# Side-chain replacements in a nanobody designed against a Leptospira STAS domain-containing protein

Target sequence: MQELPYEIEQEKVNGTVIVQIKGRMESGPLDKITQTILDEMIAPDRKFLVLDFSELRYISSLGIRMILDVKMSLQKKSKEVALVGVSSSISQVFHLLGLSGAFQFYDSRQDALKYYEENSKK

Starting nanobody (VHH) sequence: QVQLVESGGGLVQAGGSLRLSCVVSGSDLSKYIMGWYRQAPGKQRELVAAINFKDLTIYVDSVKGRFTISKDNAKKTVYLQMNSLKPEDTADYFCNLLILGDSFGEVWGQGTQVTVSS

This is the structural model for those sequences.
Amino acid sequence: MQELPYEIEQEKVNGTVIVQIKGRMESGPLDKITQTILDEMIAPDRKFLVLDFSELRYISSLGIRMILDVKMSLQKKSKEVALVGVSSSISQVFHLLGLSGAFQFYDSRQDALKYYEENSKK
Amino acid sequence: QVQLVESGGGLVQAGGSLRLSCVVSGSDLSKYIMGWYRQAPGKQRELVAAINFKDLTIYVDSVKGRFTISKDNAKKTVYLQMNSLKPEDTADYFCNLLILGDSFGEVWGQGTQVTVSS
Repeated sequence: MQELPYEIEQEKVNGTVIVQIKGRMESGPLDKITQTILDEMIAPDRKFLVLDFSELRYISSLGIRMILDVKMSLQKKSKEVALVGVSSSISQVFHLLGLSGAFQFYDSRQDALKYYEENSKK
Repeated sequence: QVQLVESGGGLVQAGGSLRLSCVVSGSDLSKYIMGWYRQAPGKQRELVAAINFKDLTIYVDSVKGRFTISKDNAKKTVYLQMNSLKPEDTADYFCNLLILGDSFGEVWGQGTQVTVSS
């Protein structure tokens, strides 16, 4: 039986791009996800990325590498990324890897959007 | 098999500098994210800085502006320049390749101790 490993949905809220990834972030088309995200973040007024993991069931080391590569690319351009809706099991992966301090985590899209709205007025 | 050998640690006064090196054998640096991690007594190992195959970098907030990660692919060596050292930087420092699965996180060197006296 074959199953697509993931689905991607995206939307924009003002200067924030929201990308929701559902299912399993593992090997295969991860470079396509990376390219899609970076292409959406090219515009100068798009300063904030939210990665919504609320329906993410699994993430591989390559998936974590992809997220870290995205964060590094955006940080170079003074853009920010936050992770939202990370399950306890996936959060534990970040802790075991020692990467919890490398990312900003929020419980929901609304929390991340509120933070970015408040910090965009600075 | 992959081996990692860290060096360059030592005792230094607050405000001082150290340069750590990590020599990697048995693998090609160019396809991995390389990380420097630290572990203080009684604490979990935490990321300090990372560098990817395009030489893009990330730093945790506590070291941003003070530490610089770099690499030399030809020498298979990753460096961590540590400036303006603080006593809270005292820890064992390790470099690592990002590996996931059965062998994830299990390829670590012996580390190099950094002690920053006040």

The site was largely helical. The starting binder's CDR1 and CDR2 lay along target residues R65 to K76, with binder N52 hydrogen-bonded to target D69. The framework covered target G98, L99 and G101, while CDR3 touched target S61 and L97.

All structures and binding effects were computed with a model rather than measured. Residues are numbered sequentially along each chain, not by an antibody scheme. Each round was built on and compared with the template, the best design up to that point.

## CDR2 and the base of CDR3

In round 1, K54→R in CDR2 left predicted affinity essentially unchanged and was not kept. Neither lysine nor arginine held a stable contact with the target, so the exchange apparently had little to act on. Elsewhere, binder F104 gained contact with target L99, and the binder's K31 backbone lost its hydrogen bond to target R65.

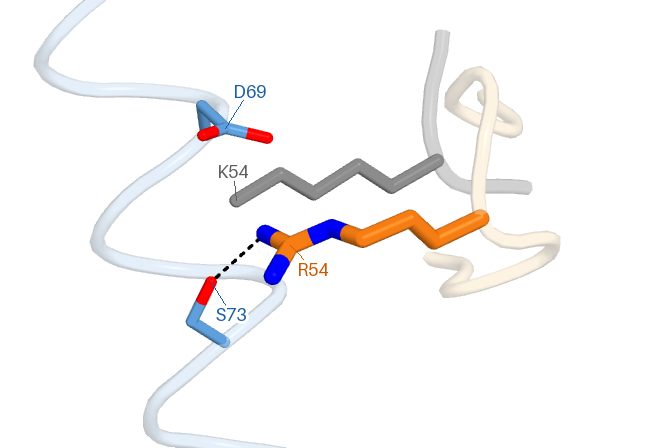
K54→R near target D69 and S73, with the old side chain gray, the new one orange and target residues blue. Dashes in these pictures mark polar contacts in a single prediction; only those that persist from model to model count as bonds in the text.

Round 2 introduced I58→L, which gave a better predicted binder and became the template. Both isomers rested against target K71 and M72, and the binder K31 hydrogen bond was again lost. Moving the branch one carbon outward may have improved the fit, but the contacts did not explain the gain.

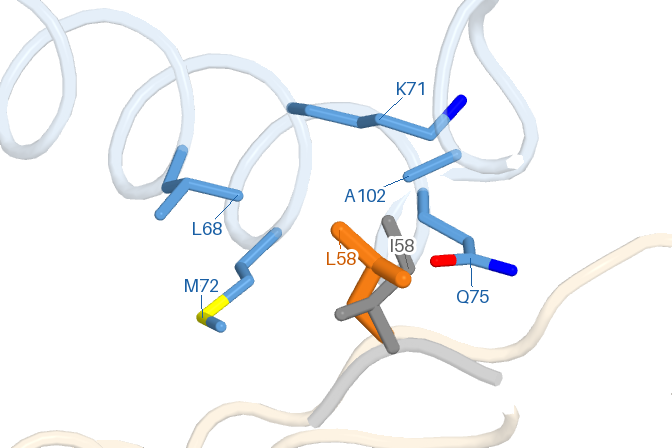
I58→L with target L68, K71, M72, Q75 and A102.

L56→E, in round 3, performed on a par with the template in silico and was set aside. Leucine had lain against target S73 and K76. Glutamate kept both contacts, reached target M72 and hydrogen-bonded to S73. The cost of partly shielding a carboxylate from water may have offset these additions.

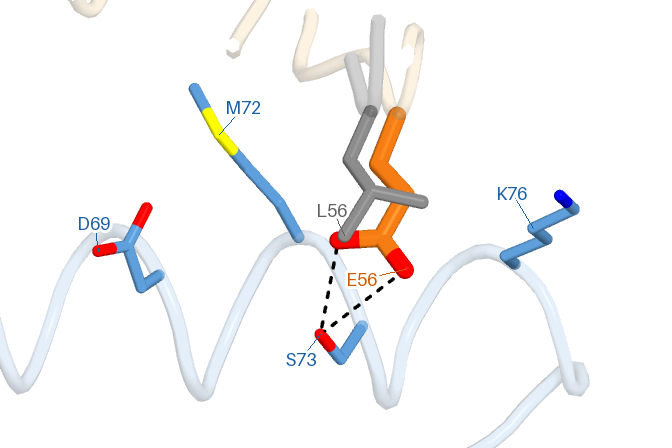
L56→E with target D69, M72, S73 and K76.

Round 4 combined L56→E with L98→M in CDR3. Predicted affinity was higher, and both were carried forward. E56 made the same contacts as before, though close to the like charge of target D69. Whereas L98 had only grazed target L99, the longer, flexible methionine settled against target R65 and L68. Binder I33 also gained contact with target D69 and M72, and binder A50 with M72. Since L56→E alone had been neutral, the gain probably came from M98 or from the pairing.

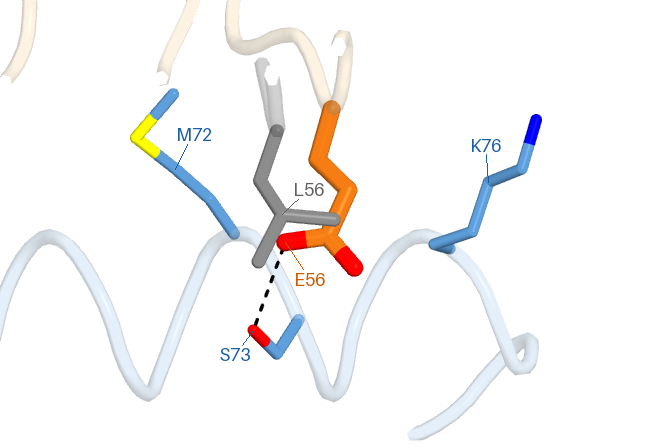
L56→E with target M72, S73 and K76.

## Loop positions facing the target helix

Round 5 tested N52→S and produced a much poorer predicted binder. The asparagine had hydrogen-bonded to target D69 while leaning on M72. Serine, though also polar, seemed too short for either role and only brushed both residues. A hydrogen bond from binder K54 to target S73, present in this template, disappeared too.

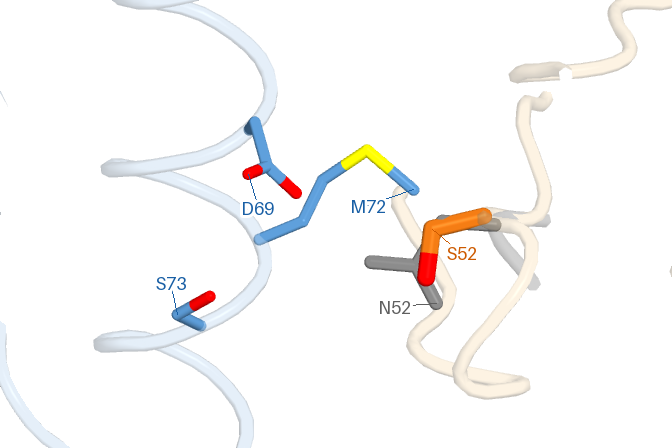
N52→S with target D69, M72 and S73.

With I33→L in CDR1, round 6 underperformed in silico. Isoleucine had spanned target L68, D69 and M72, whereas leucine met R65 and M72. Binder N52 and K54 lost their hydrogen bonds, and binder A50 left target M72, although CDR3 gained contacts. The β-branched shape of isoleucine may have helped seat the neighboring CDR2.

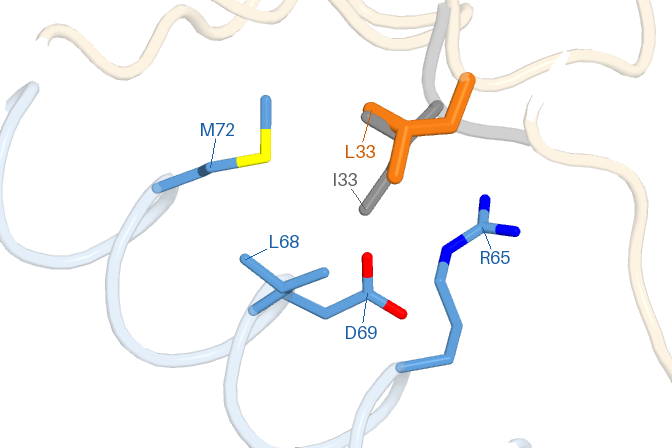
I33→L with target R65, L68, D69 and M72.

Round 7 paired T57→S with L100→F, and predicted affinity was far lower. Position 57 lost its backbone hydrogen bond to target Q75. L100 had covered target R65, M66 and D69, but the bulkier ring reached only R65. Binder I33 and A50 also withdrew from target M72. The loss could not be assigned to either replacement alone.

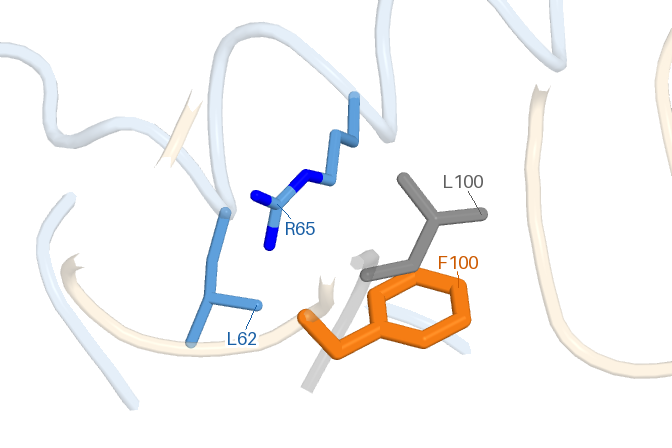
L100→F with target L62 and R65, the old binder overlaid on the new pose.

In round 8, L100→M made a poorer predicted binder. Methionine merely skimmed target L62 and R65, giving up leucine's packing, and the backbone bond from binder T57 to target Q75 was lost. Hydrophobicity alone appeared insufficient at this position.

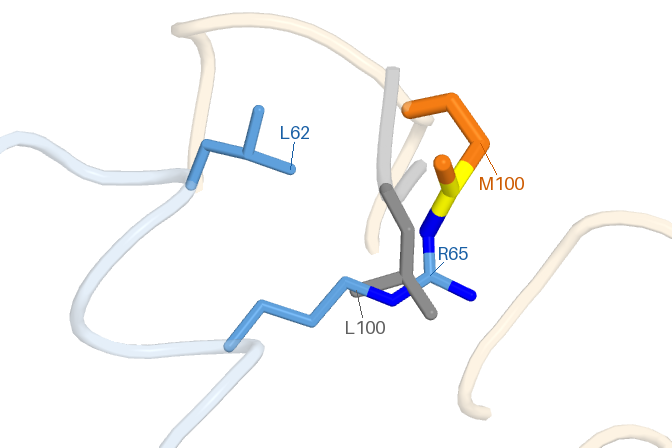
L100→M with target L62 and R65, the old binder overlaid on the new pose.

The replacement in round 9, I33→S, underperformed by a wide margin in silico. The small, polar serine kept only a marginal contact with target D69, leaving the nonpolar L68 and M72 without this partner. Binder N52 and K54 lost their hydrogen bonds and binder Y37 left target G98, suggesting that the disturbance spread to the framework.

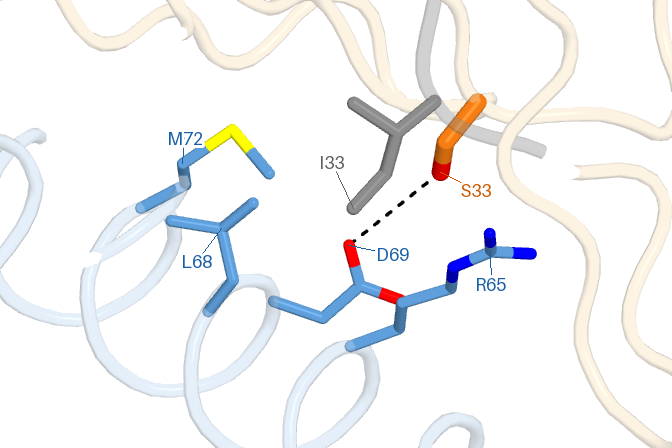
I33→S with target R65, L68, D69 and M72.

Round 10 tried I33→T, for which predicted affinity was lower. Threonine is β-branched like isoleucine but smaller and more polar, and it scarcely reached target D69 and M72. The same two CDR2 hydrogen bonds were lost, along with the packing of binder A50. The penalty was milder than with serine, consistent with a need for nonpolar bulk as well as shape.

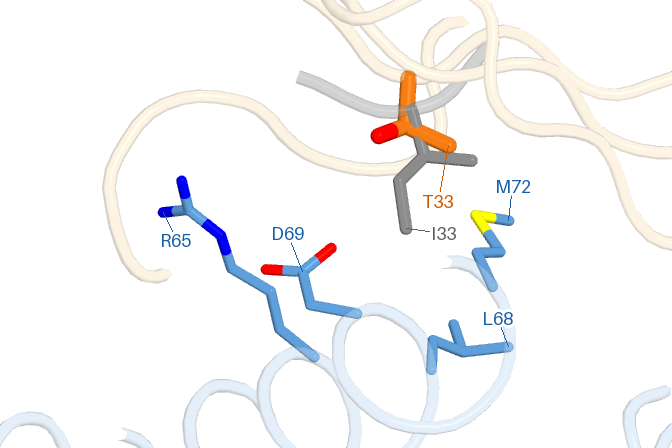
I33→T with target R65, L68, D69 and M72.

L100→I followed in round 11 and yielded a poorer predicted binder. Isoleucine held no stable contact where leucine had met target R65, M66 and D69, and binder T57 again lost its bond to target Q75. Together with the methionine and phenylalanine variants, this suggested a preference for leucine's particular shape.

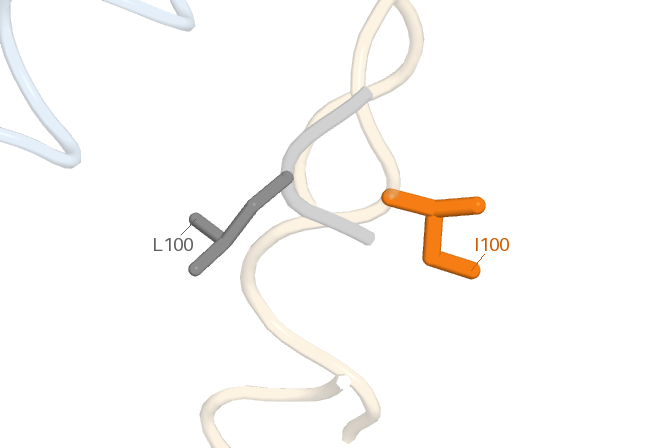
L100→I, with the old binder overlaid on the new pose.

## Charged and polar positions in CDR2 and CDR3

In round 12, E106→Q underperformed in silico. Glutamate had been in light contact with target R65 and L97, and the neutral amide stayed near L97 only. Binder Y37 and F104 gained contacts with target L97, while binder I33 and A50 lost theirs with target M72. Removing an attraction to the positive R65 may have shifted the binder unfavorably.

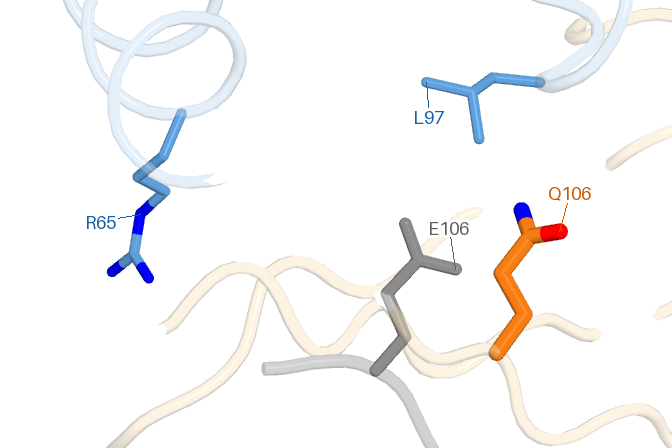
E106→Q with target R65 and L97.

Round 13 repeated K54→R. This time predicted affinity was higher, and the variant became the template. Lysine's hydrogen bond to target S73 gave way to a salt bridge between arginine and target D69. That apparently outweighed the loss of three contacts, from binder E56 to target S73, binder M98 to target L68, and the binder I99 backbone to target R65. Arginine had found no partner in round 1, so the intervening replacements probably brought D69 within reach.

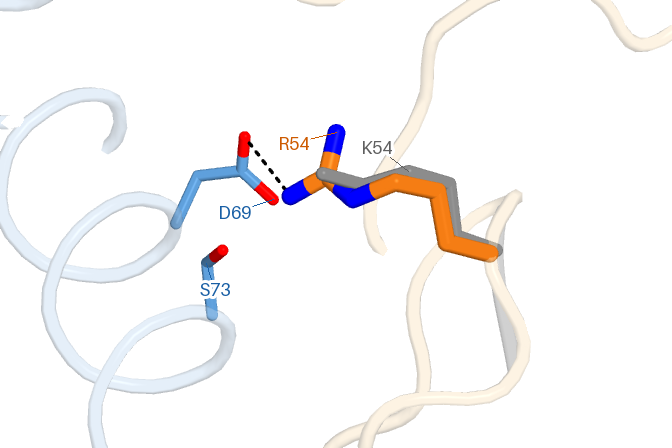
K54→R with target D69 and S73.

D102→P, in round 14, made no appreciable difference to predicted affinity and was not retained. Both residues only grazed target L62, although binder M98 and L100 regained contact with target L68 and M66, respectively. This part of CDR3 seemed peripheral enough to tolerate a lost charge and a stiffer backbone.

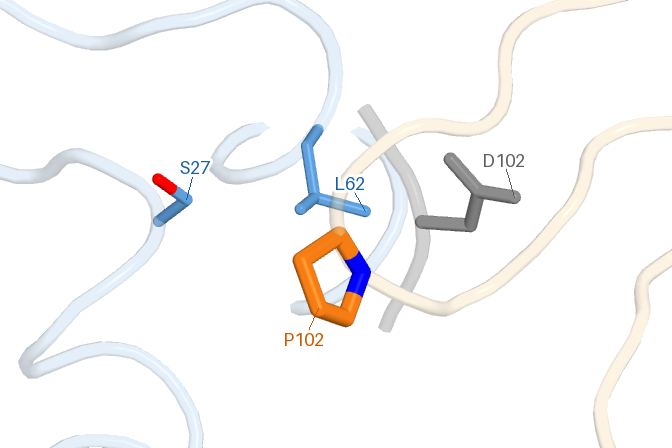
D102→P with target S27 and L62.

Round 15 tested T57→Y, which roughly matched the template in silico and did not replace it. Threonine by now lay only loosely against target M72 and Q75. With tyrosine, the backbone bond to Q75 returned, and binder R54 and E56 both bonded to target S73. Such bonds compete with water, which may explain why they brought no clear benefit.

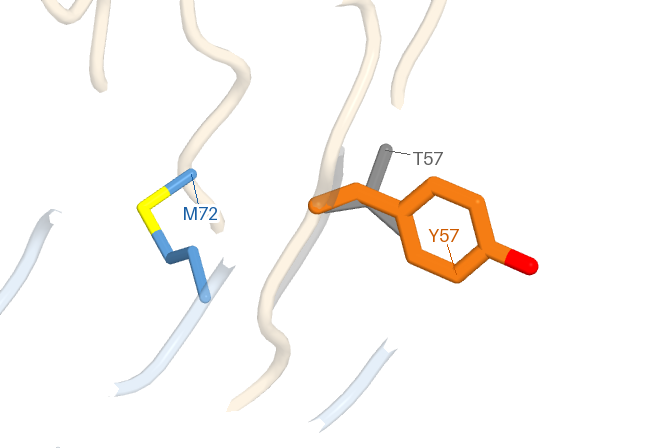
T57→Y with target M72.

## The center and rim of the interface

In round 16, I33→G lowered predicted affinity sharply. With no side chain, the position lost its hold on target L68, D69 and M72. Binder L58 gained contact with L68, but binder Y37 left target G98 and L99, and binder M98 left target R65. As with serine, removing bulk here appeared to loosen the wider interface.

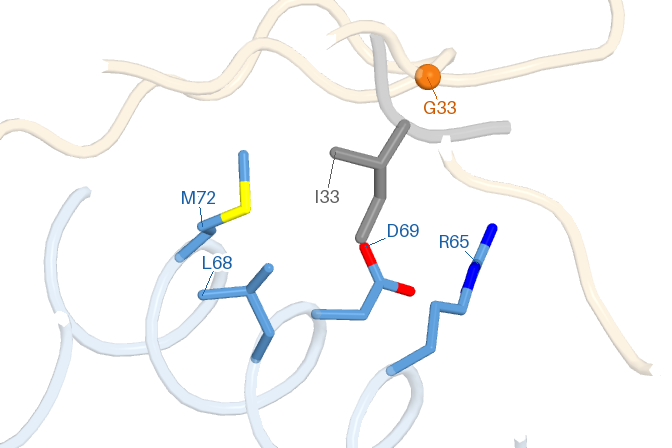
I33→G with target R65, L68, D69 and M72.

Round 17 introduced S103→D, giving an equivalent predicted binder, and the template stood. Serine had skimmed target S27 and L62, and aspartate sat more firmly against L62. A carboxylate would be expected to gain little from a nonpolar neighbor.

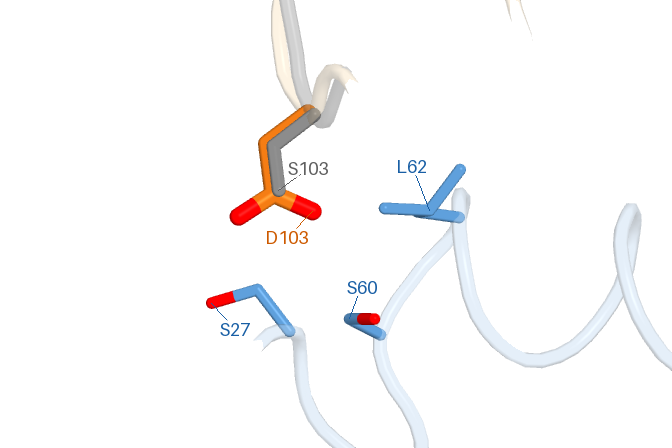
S103→D with target S27, S60 and L62.

F53→L, in round 18, gave a poorer predicted binder. Both side chains made only glancing contact with target D69, so direct contacts did not explain the result. Binder I33 lost target M72, although binder R54, E56 and M98 gained contacts. The aromatic ring may have supported the arrangement of the loops.

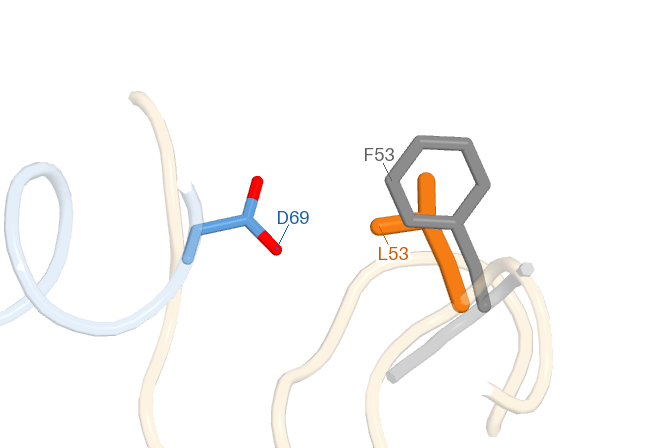
F53→L with target D69.

Round 19 combined N52→F with E56→H and underperformed heavily in silico. The binder adopted a different pose, and both positions left the target patch formed by D69, M72, S73 and K76. F52 lay against target S61, R65, L97 and L99, while H56 bonded to target S61 and touched L97. Phenylalanine cannot reproduce asparagine's hydrogen bond, which may have contributed, but the two effects were not separated.

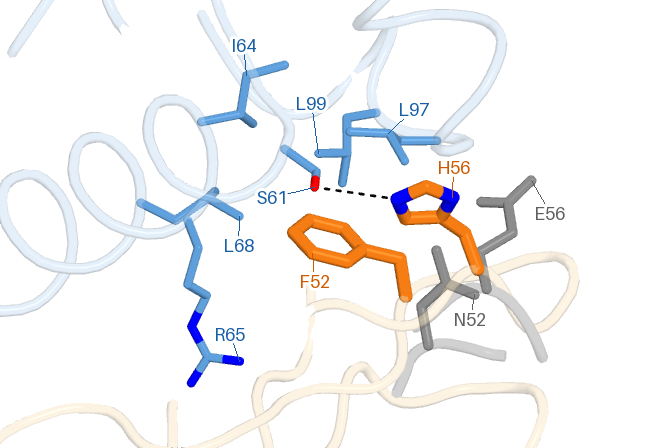
N52→F and E56→H with target S61, I64, R65, L68, L97 and L99, the old binder overlaid on the new pose.

## The whole interface

The best design was that of round 13, carrying K54→R, L56→E, I58→L and L98→M. It was a far better predicted binder than the starting nanobody, and its interface was modelled with confidence.

Final sequence: QVQLVESGGGLVQAGGSLRLSCVVSGSDLSKYIMGWYRQAPGKQRELVAAINFRDETLYVDSVKGRFTISKDNAKKTVYLQMNSLKPEDTADYFCNLMILGDSFGEVWGQGTQVTVSS

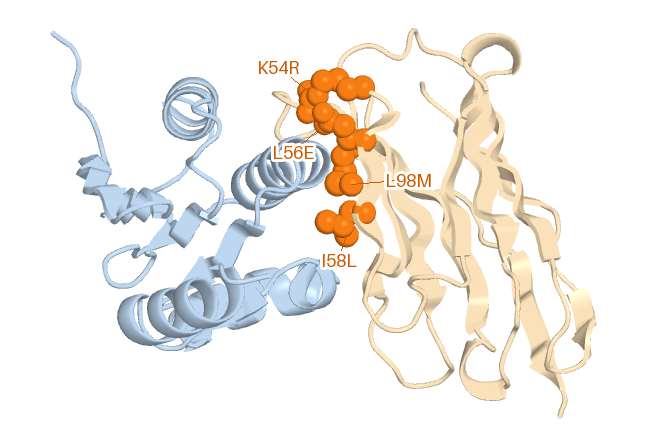
The final complex, with the target pale blue, the binder pale orange and side chains differing from the start as orange spheres.

The predictions favored closely fitted nonpolar side chains along the target helix. These were binder I33 against target L68, D69 and M72, binder L58 against target K71, M72 and A102, binder M98 against target R65, and binder L100 against target D69. They also favored complementary partners for the helix's charges: binder N52 and R54 for target D69, and an acidic binder E106, which formed a salt bridge with target R65 in the final model. Framework residues Y37, Q44, L47 and V60 covered the target from H95 to G101 but were never varied.

Binder positions 102 and 103 tolerated the replacements tried, as did 56 with glutamate and 57 with tyrosine. The predictions disfavored shrinking binder I33 or N52, neutralizing E106, exchanging the F53 ring for leucine, and even swapping isomers at 33 or 100. At this site, side-chain shape and well-placed charge appeared to matter more than simply adding contacts.